Biochemist: The target is a ubiquitin-like domain-containing protein from Rhamnella rubrinervis: MEVPGPASFLQEKQKIKEIANVEEDRNPVLQPRDPKVSIVAKSSNREDEPINVRETQSAAHLRNKISRRWGIFPPSKITLTRLFHAMEDDHLLSDYYVCEGAEVNVVVHVSPR

The starting minibinder is: GITKEEKKKRHAKDKKRIVRILRRIRRKVRKVGSPKDQIMLAAFLIYRAMNTKFKQSLSKSLRKEFLRMLRRLEKEFNREIKRRESQ

Computed backbone of the complex, before any changes:
Amino acid sequence: MEVPGPASFLQEKQKIKEIANVEEDRNPVLQPRDPKVSIVAKSSNREDEPINVRETQSAAHLRNKISRRWGIFPPSKITLTRLFHAMEDDHLLSDYYVCEGAEVNVVVHVSPR
Amino acid sequence: GITKEEKKKRHAKDKKRIVRILRRIRRKVRKVGSPKDQIMLAAFLIYRAMNTKFKQSLSKSLRKEFLRMLRRLEKEFNREIKRRESQ
């Protein structure tokens, strides 16, 4: 039984929140101003690269930034993954628990044709 | 203002709380049987720990240490999962 893409990720996040703490707000999360954080872009054939982002930026924003930095065009050749899921363009980096020092895997697709 | 001895006591208290938080995260993650759920839970708990009033209250040096320890803990879980997948 397979659990499909983005809908399953949201279901997994809800499950994890329930597992984490029934009384999770004893030390509530404070949302400071949206500071710039350094994340690590990881790929199989490149050295790890720190990239500055804000947690409220989209996965599309990061994908485009990596595309420009690595000279990989079009950006659709790049898939970002984190937590065993492809990061969706219209989702925020914070949706994937991206914060200071978080690792994001970069998969570069080579068109066979 | 605050004496040298009071600063040392606060530093030690904060260090103990950091260790306690990391131990709690490790304990919670280990209760979950699924490797995928462990990775998700670890990422969530570490994300929350980085966005707390406690983290903001730490000295600059302890904040850096806390972040470093949280990142190391996440890598530890990721390595463990990768090892199991290759077997």

Structural biologist: Every structure and outcome here is a computed prediction, with no experiment to confirm it.

Biochemist: What happens when the binder changes V to T at position 32 and F to L at position 44?

Structural biologist: Computed binding stays level, so the starting design remains the incumbent, our best so far. Either residue at 32 only grazes target I19. On binder helix 2, L44 keeps target I16, K17 and Y97 but loses A20, suggesting that the aromatic ring is dispensable.

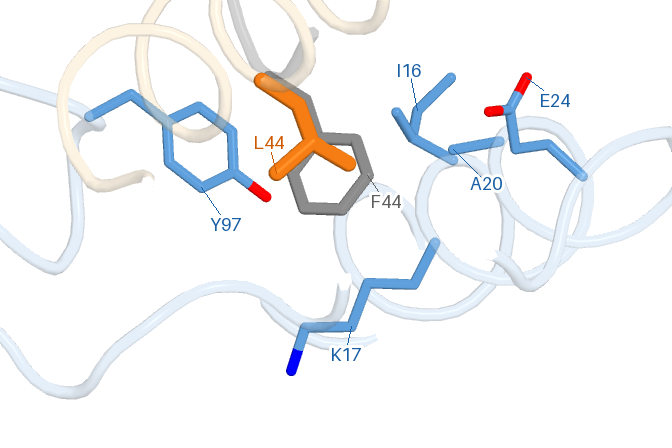
F to L at position 44 near target I16, K17, A20 and Y97, with the old side chain gray, the new one orange and target residues blue. Each close-up shows one of several predicted models, with close polar atoms joined by dashes; the text goes by what most predictions agree on, which may be fewer bonds.

Biochemist: And I to L at position 39, A to P at 43, L to E at 67 and K to R at 75?

Structural biologist: That variant ranks lower. L39 still meets target F84, but P43 loses target Y97, and proline can distort a helix. On helix 4, E67 brings a negative charge beside target E100, while R75 gives up the salt bridge to target E103. Any of these could contribute.

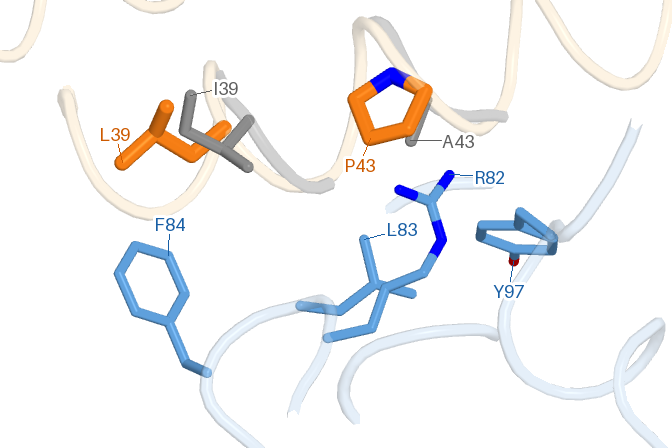
A to P at position 43 and I to L at 39, with target L83, F84 and Y97.

Biochemist: How about A to L at position 43 with R to F at 48?

Structural biologist: Computed binding goes down sharply, and no reliable complex emerges. Binder A43 sits against target L83 and Y97, where leucine may not fit. The other edit removes a charged side chain beside target V29, so the cause is uncertain.

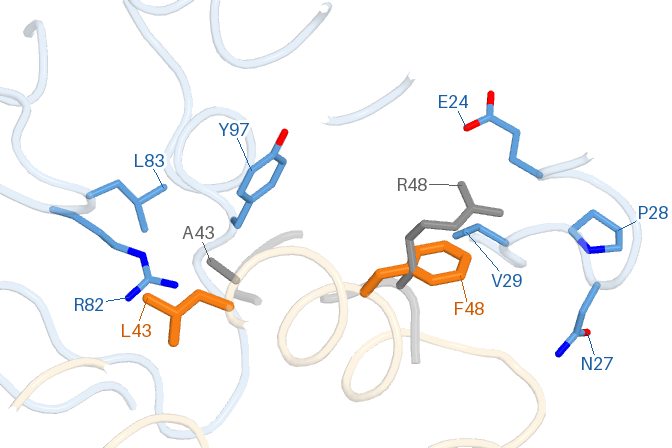
R to F at position 48 and A to L at 43, overlaid on the incumbent's pose near target V29, L83 and Y97.

Biochemist: What of I to Y at position 39, M to Y at 40, L to D at 41 and K to E at 53?

Structural biologist: It is expected to be a much weaker binder, with its placement unresolved. Binder M40 nestles among target F9, E12, K13, I16 and L83, where a rigid ring might crowd. Aspartate at 41 would put charge against nonpolar target I16 and A20. The old contacts of 39 and 53, with target F84 and L30, could matter too.

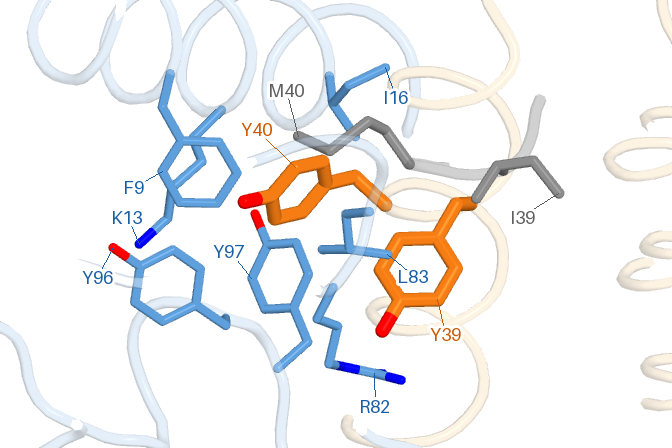
M to Y at position 40 and I to Y at 39, overlaid on the incumbent's pose near target F9, I16 and L83.

Biochemist: Take V to M at position 32, R to L at 48, N to V at 51 and E to Q at 74.

Structural biologist: This ranks far lower and yields no trustworthy pose. In the incumbent, R48 and loop residue N51 touch target V29, and E74 pairs with target R82. Neutral glutamine cannot form that salt bridge, which may be part of the cost.

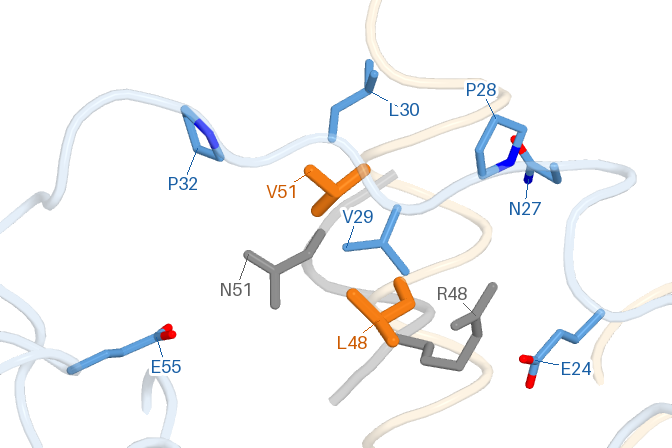
R to L at position 48 and N to V at 51, overlaid on the incumbent's pose near target V29 and L30.

Biochemist: What about K to Q at position 28, K to R at 36, I to M at 39 and M to A at 50?

Structural biologist: The variant is comparable by the score, and the incumbent stays. Q28 drops a hydrogen bond to the backbone of target A20. R36 preserves the salt bridge to target E12, M39 reaches target L83 as well as F84, and even little A50 touches target C99. Gains and losses may cancel.

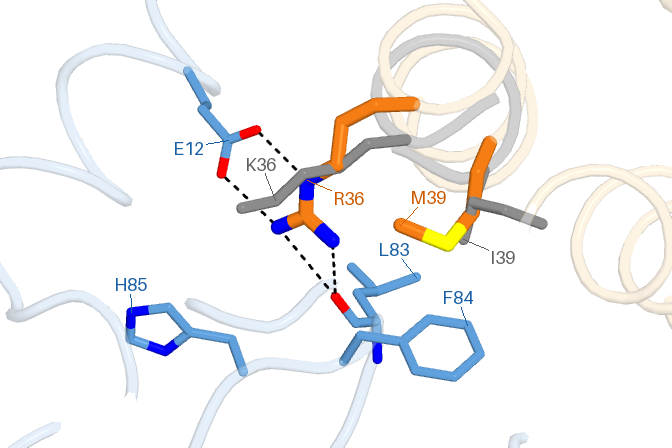
K to R at position 36 and I to M at 39, with target E12, L83 and F84.

Biochemist: And L to K at position 41 with M to L at 50?

Structural biologist: Computed binding goes down steeply, leaving the docking uncertain. Like the earlier aspartate, lysine at 41 would bring charge to target I16 and A20, which probably prefer a hydrophobic partner. Branched leucine might also fit poorly beside target C99.

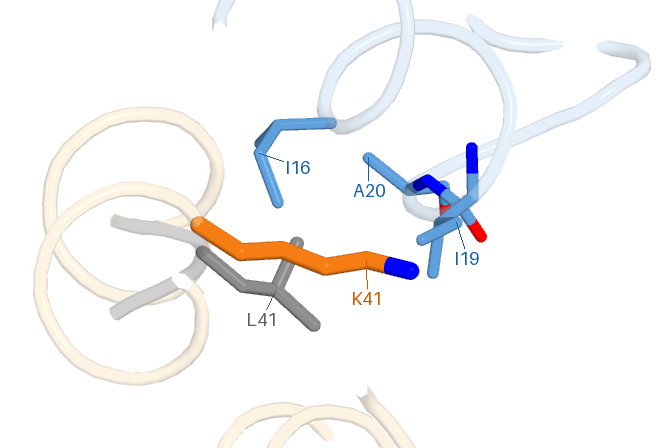
L to K at position 41, overlaid on the incumbent's pose near target I16, I19 and A20.

Biochemist: Now K to I at position 36, A to V at 43, F to I at 44 and M to L at 50?

Structural biologist: It is far inferior by the score, with no dependable binding mode. Isoleucine at 36 cannot pair with target E12. Three edits also put branching next to the backbone, which helices tolerate less well, and those at 43 and 44 could crowd target Y97.

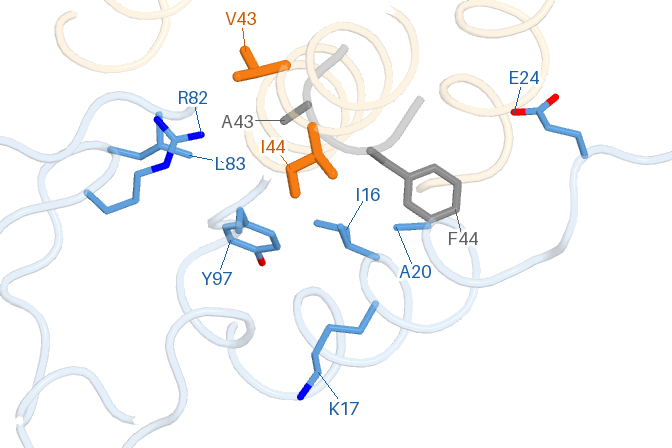
F to I at position 44 and A to V at 43, with target I16, L83 and Y97.

Biochemist: How does it fare with A to L at position 43, F to Y at 44, L to A at 45 and Q to E at 56?

Structural biologist: It ranks much lower, and the model cannot place it reliably. Binder L45 and Q56 hardly reached the target, so I suspect extra bulk at 43 beside target L83, or the new hydroxyl at 44 near target I16 and A20.

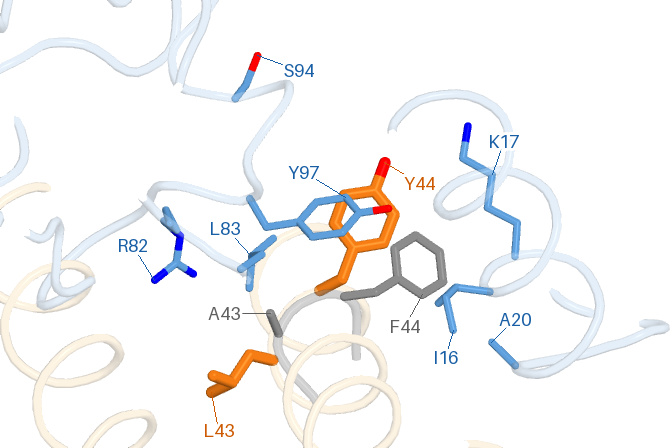
F to Y at position 44 and A to L at 43, overlaid on the incumbent's pose near target I16, A20, L83 and Y97.

Biochemist: What about R to K at position 17 and A to I at 43?

Structural biologist: Computed binding goes down a long way. The first edit keeps its charge and forfeits only a glancing contact with target N27. I43 adds target R82 to L83 and Y97, but binder K36 loses target F84 and binder M40 loses target L83. I infer that bulk at 43 disturbs its neighbors' packing.

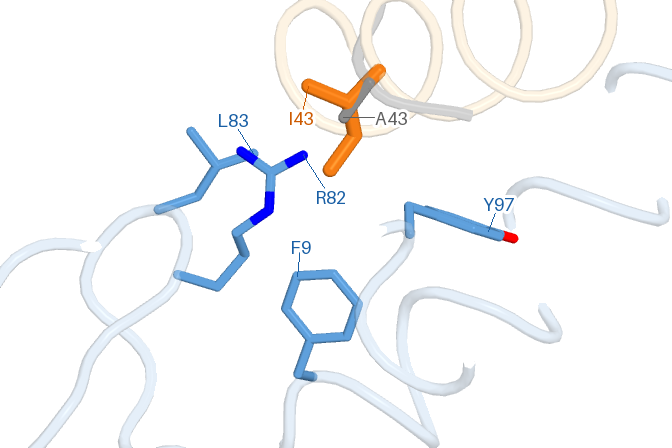
A to I at position 43, with target R82, L83 and Y97.

Biochemist: And I to Y at position 39 with F to M at 44?

Structural biologist: This ranks higher and becomes the incumbent. Y39 spans target L83 and F84, a nonpolar patch that should suit a broad ring. Flexible M44 retains target I16, K17 and Y97, though not A20. Binder I81 also reaches target F84, while binder K36 loses its salt bridge. Neither edit can claim the gain alone, but Y39 is evidently acceptable despite its earlier company.

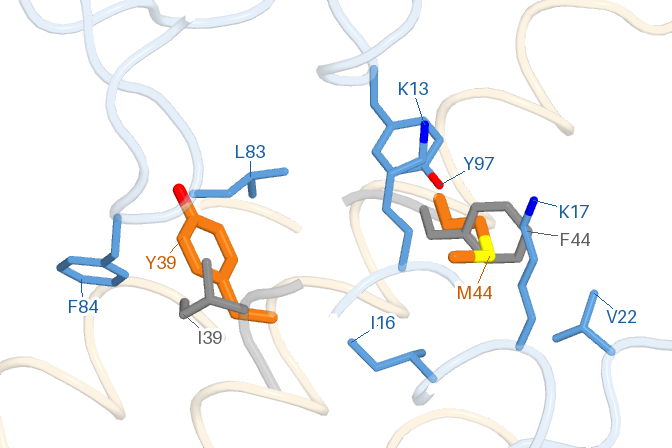
F to M at position 44 and I to Y at 39, with target I16, L83, F84 and Y97.

Biochemist: From there, K to R at position 28, R to K at 48, I to A at 81 and E to M at 85?

Structural biologist: Computed binding goes up, and all four edits carry forward. On helix 1, R28 hydrogen bonds to the backbone of target A20 and N21, where lysine had lost its hold. K48 trades a salt bridge with target D25 for contact with V22. A81 still touches target F84, now joined by binder M85 and K82. Covering that ring more fully may help, as may the restored bridge from binder K36 to target E12.

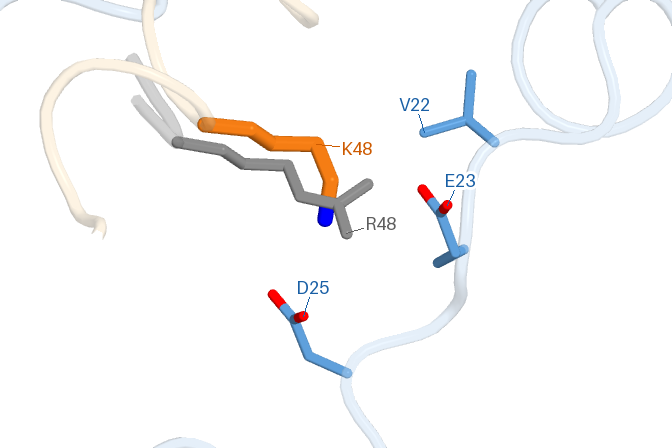
R to K at position 48, with target V22, E23 and D25.

Biochemist: What about Y to E at position 39 and E to L at 74?

Structural biologist: It is expected to be a far weaker binder. E39 still contacts target L83 and F84, but offers a carboxylate to a greasy surface. L74 abandons the salt bridge with target R82 and only brushes G101 and A102. Both changes plausibly hurt.

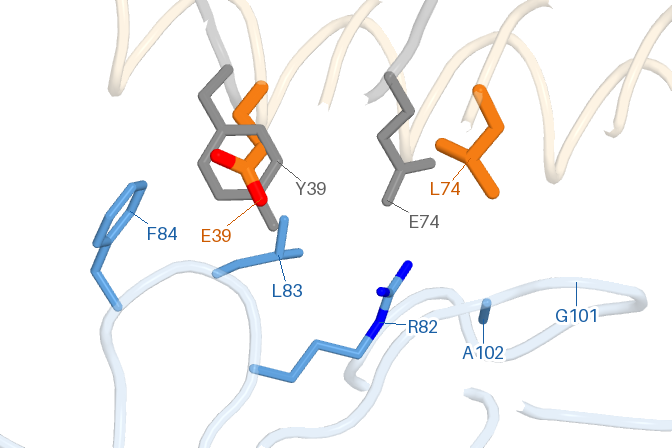
Y to E at position 39 and E to L at 74, with target R82, L83 and F84.

Biochemist: And D to I at position 37 with K to N at 48?

Structural biologist: It ranks about equally, so the incumbent holds. I37 keeps target I16 without the salt bridge to K15, and N48 leaves target V22 and just skims D25. Neither lost contact looks essential.

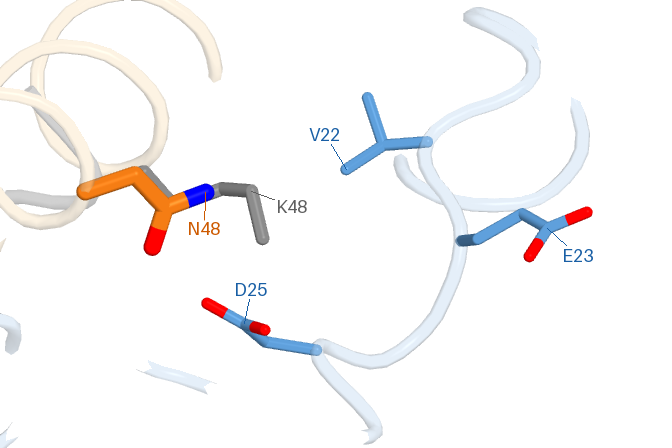
K to N at position 48, with target V22, E23 and D25.

Biochemist: Consider A to L at position 43, R to G at 71, E to V at 74 and A to E at 81.

Structural biologist: That is markedly inferior by the score, without a credible pose. It enlarges 43 again, removes the partner of target R82 and puts charge beside target F84. Glycine could also loosen helix 4, where R71 bonded to the backbone of target E100. These effects cannot be separated.

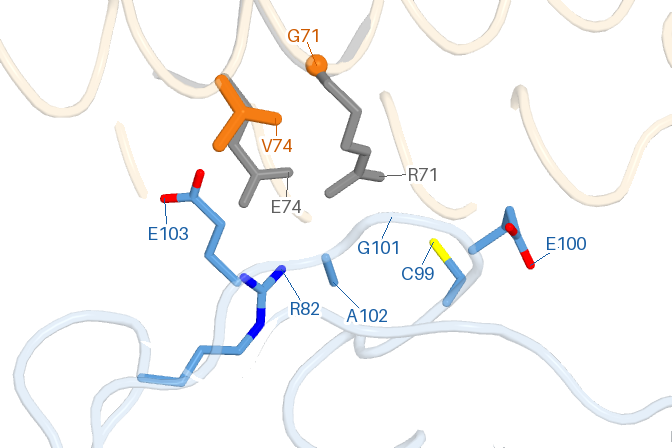
R to G at position 71 and E to V at 74, overlaid on the incumbent's pose near target R82, E100 and G101.

Biochemist: What about Y to H at position 47 and K to R at 75?

Structural biologist: Computed binding is essentially unchanged, and the edits are not kept. H47 loses target V98 but retains Y97, C99 and the hydrogen bond to E55, so a smaller polar ring seems sufficient. R75 preserves the salt bridge to target E103.

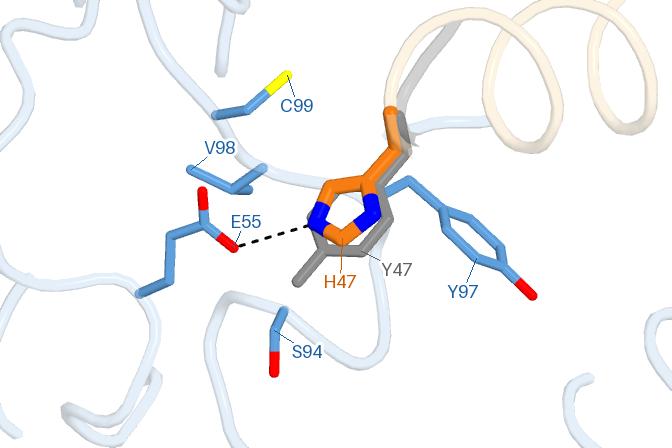
Y to H at position 47, with target E55, Y97, V98 and C99.

Biochemist: And M to L at position 40, M to Q at 50, L to V at 67 and R to Q at 71?

Structural biologist: The variant is superior by the score and takes over as incumbent. L40 keeps target F9 and I16, exchanging L83 for E12, K13 and Y97. Q50 adds a hydrogen bond to the backbone of target E100, a residue V67 still touches. Q71 keeps its own bond to that backbone while removing a positive charge near target R82. Closer packing and less repulsion may share the credit.

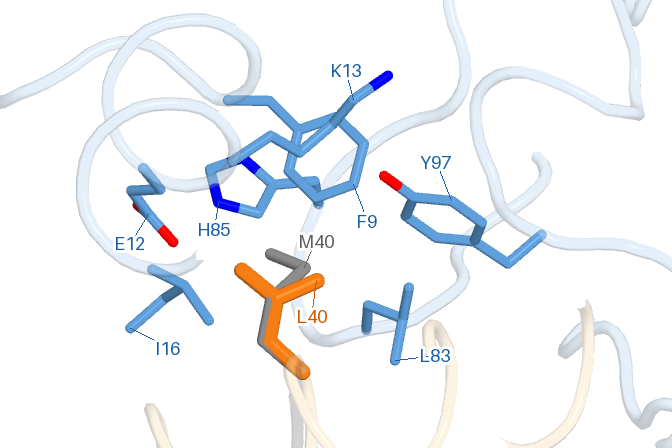
M to L at position 40, with target F9, E12, K13, I16 and Y97.

Biochemist: How about K to V at position 36, L to M at 40, L to F at 41 and E to Y at 74?

Structural biologist: It ranks lower. V36 loses the salt bridge to target E12, and Y74 offers target R82 a hydrogen bond in place of a charge pair. M40 regains target L83 but loses K13. F41 adds target V22, yet binder R28 loses its backbone bonds. The new packing apparently fails to repay the polar losses.

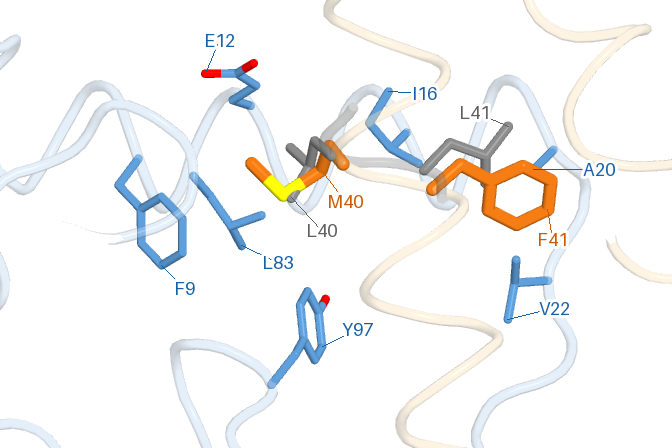
L to M at position 40 and L to F at 41, with target F9, I16, A20 and V22.

Biochemist: Which design is best overall?

Structural biologist: The incumbent, carrying R28, Y39, L40, M44, K48, Q50, V67, Q71, A81 and M85. It ranks far higher than the start, with a confidently predicted interface: GITKEEKKKRHAKDKKRIVRILRRIRRRVRKVGSPKDQYLLAAMLIYKAQNTKFKQSLSKSLRKEFVRMLQRLEKEFNREAKRRMSQ

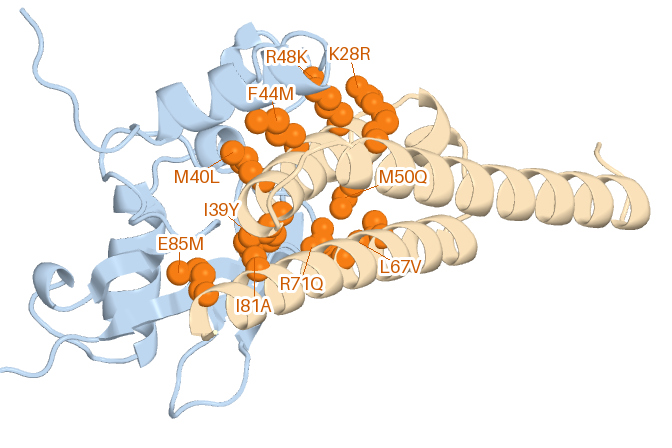
The whole final complex, with the target pale blue, the binder pale orange and side chains that differ from the start as orange spheres.

Biochemist: So what does this target want from a binder?

Structural biologist: The predictions favor a hydrophobic face on helix 2: leucines at 40 and 41 and methionine at 44, covering target F9, I16, A20 and Y97, with a small alanine at 43 against target L83. Target F84 suits cover from binder Y39, A81 and M85.

Around that core, they favor a polar ring at 47 for target E55, arginine at 28 and glutamines at 50 and 71 for backbone hydrogen bonds, and complementary charges: positive at 36 and 75 for target E12 and E103, negative at 74 for target R82. Positions 37 and 48 allow some latitude.

The predictions argue against larger residues or proline at 43, charge at 39 or 41, and losing the glutamate at 74. Since the edits always came in groups, each preference remains an inference.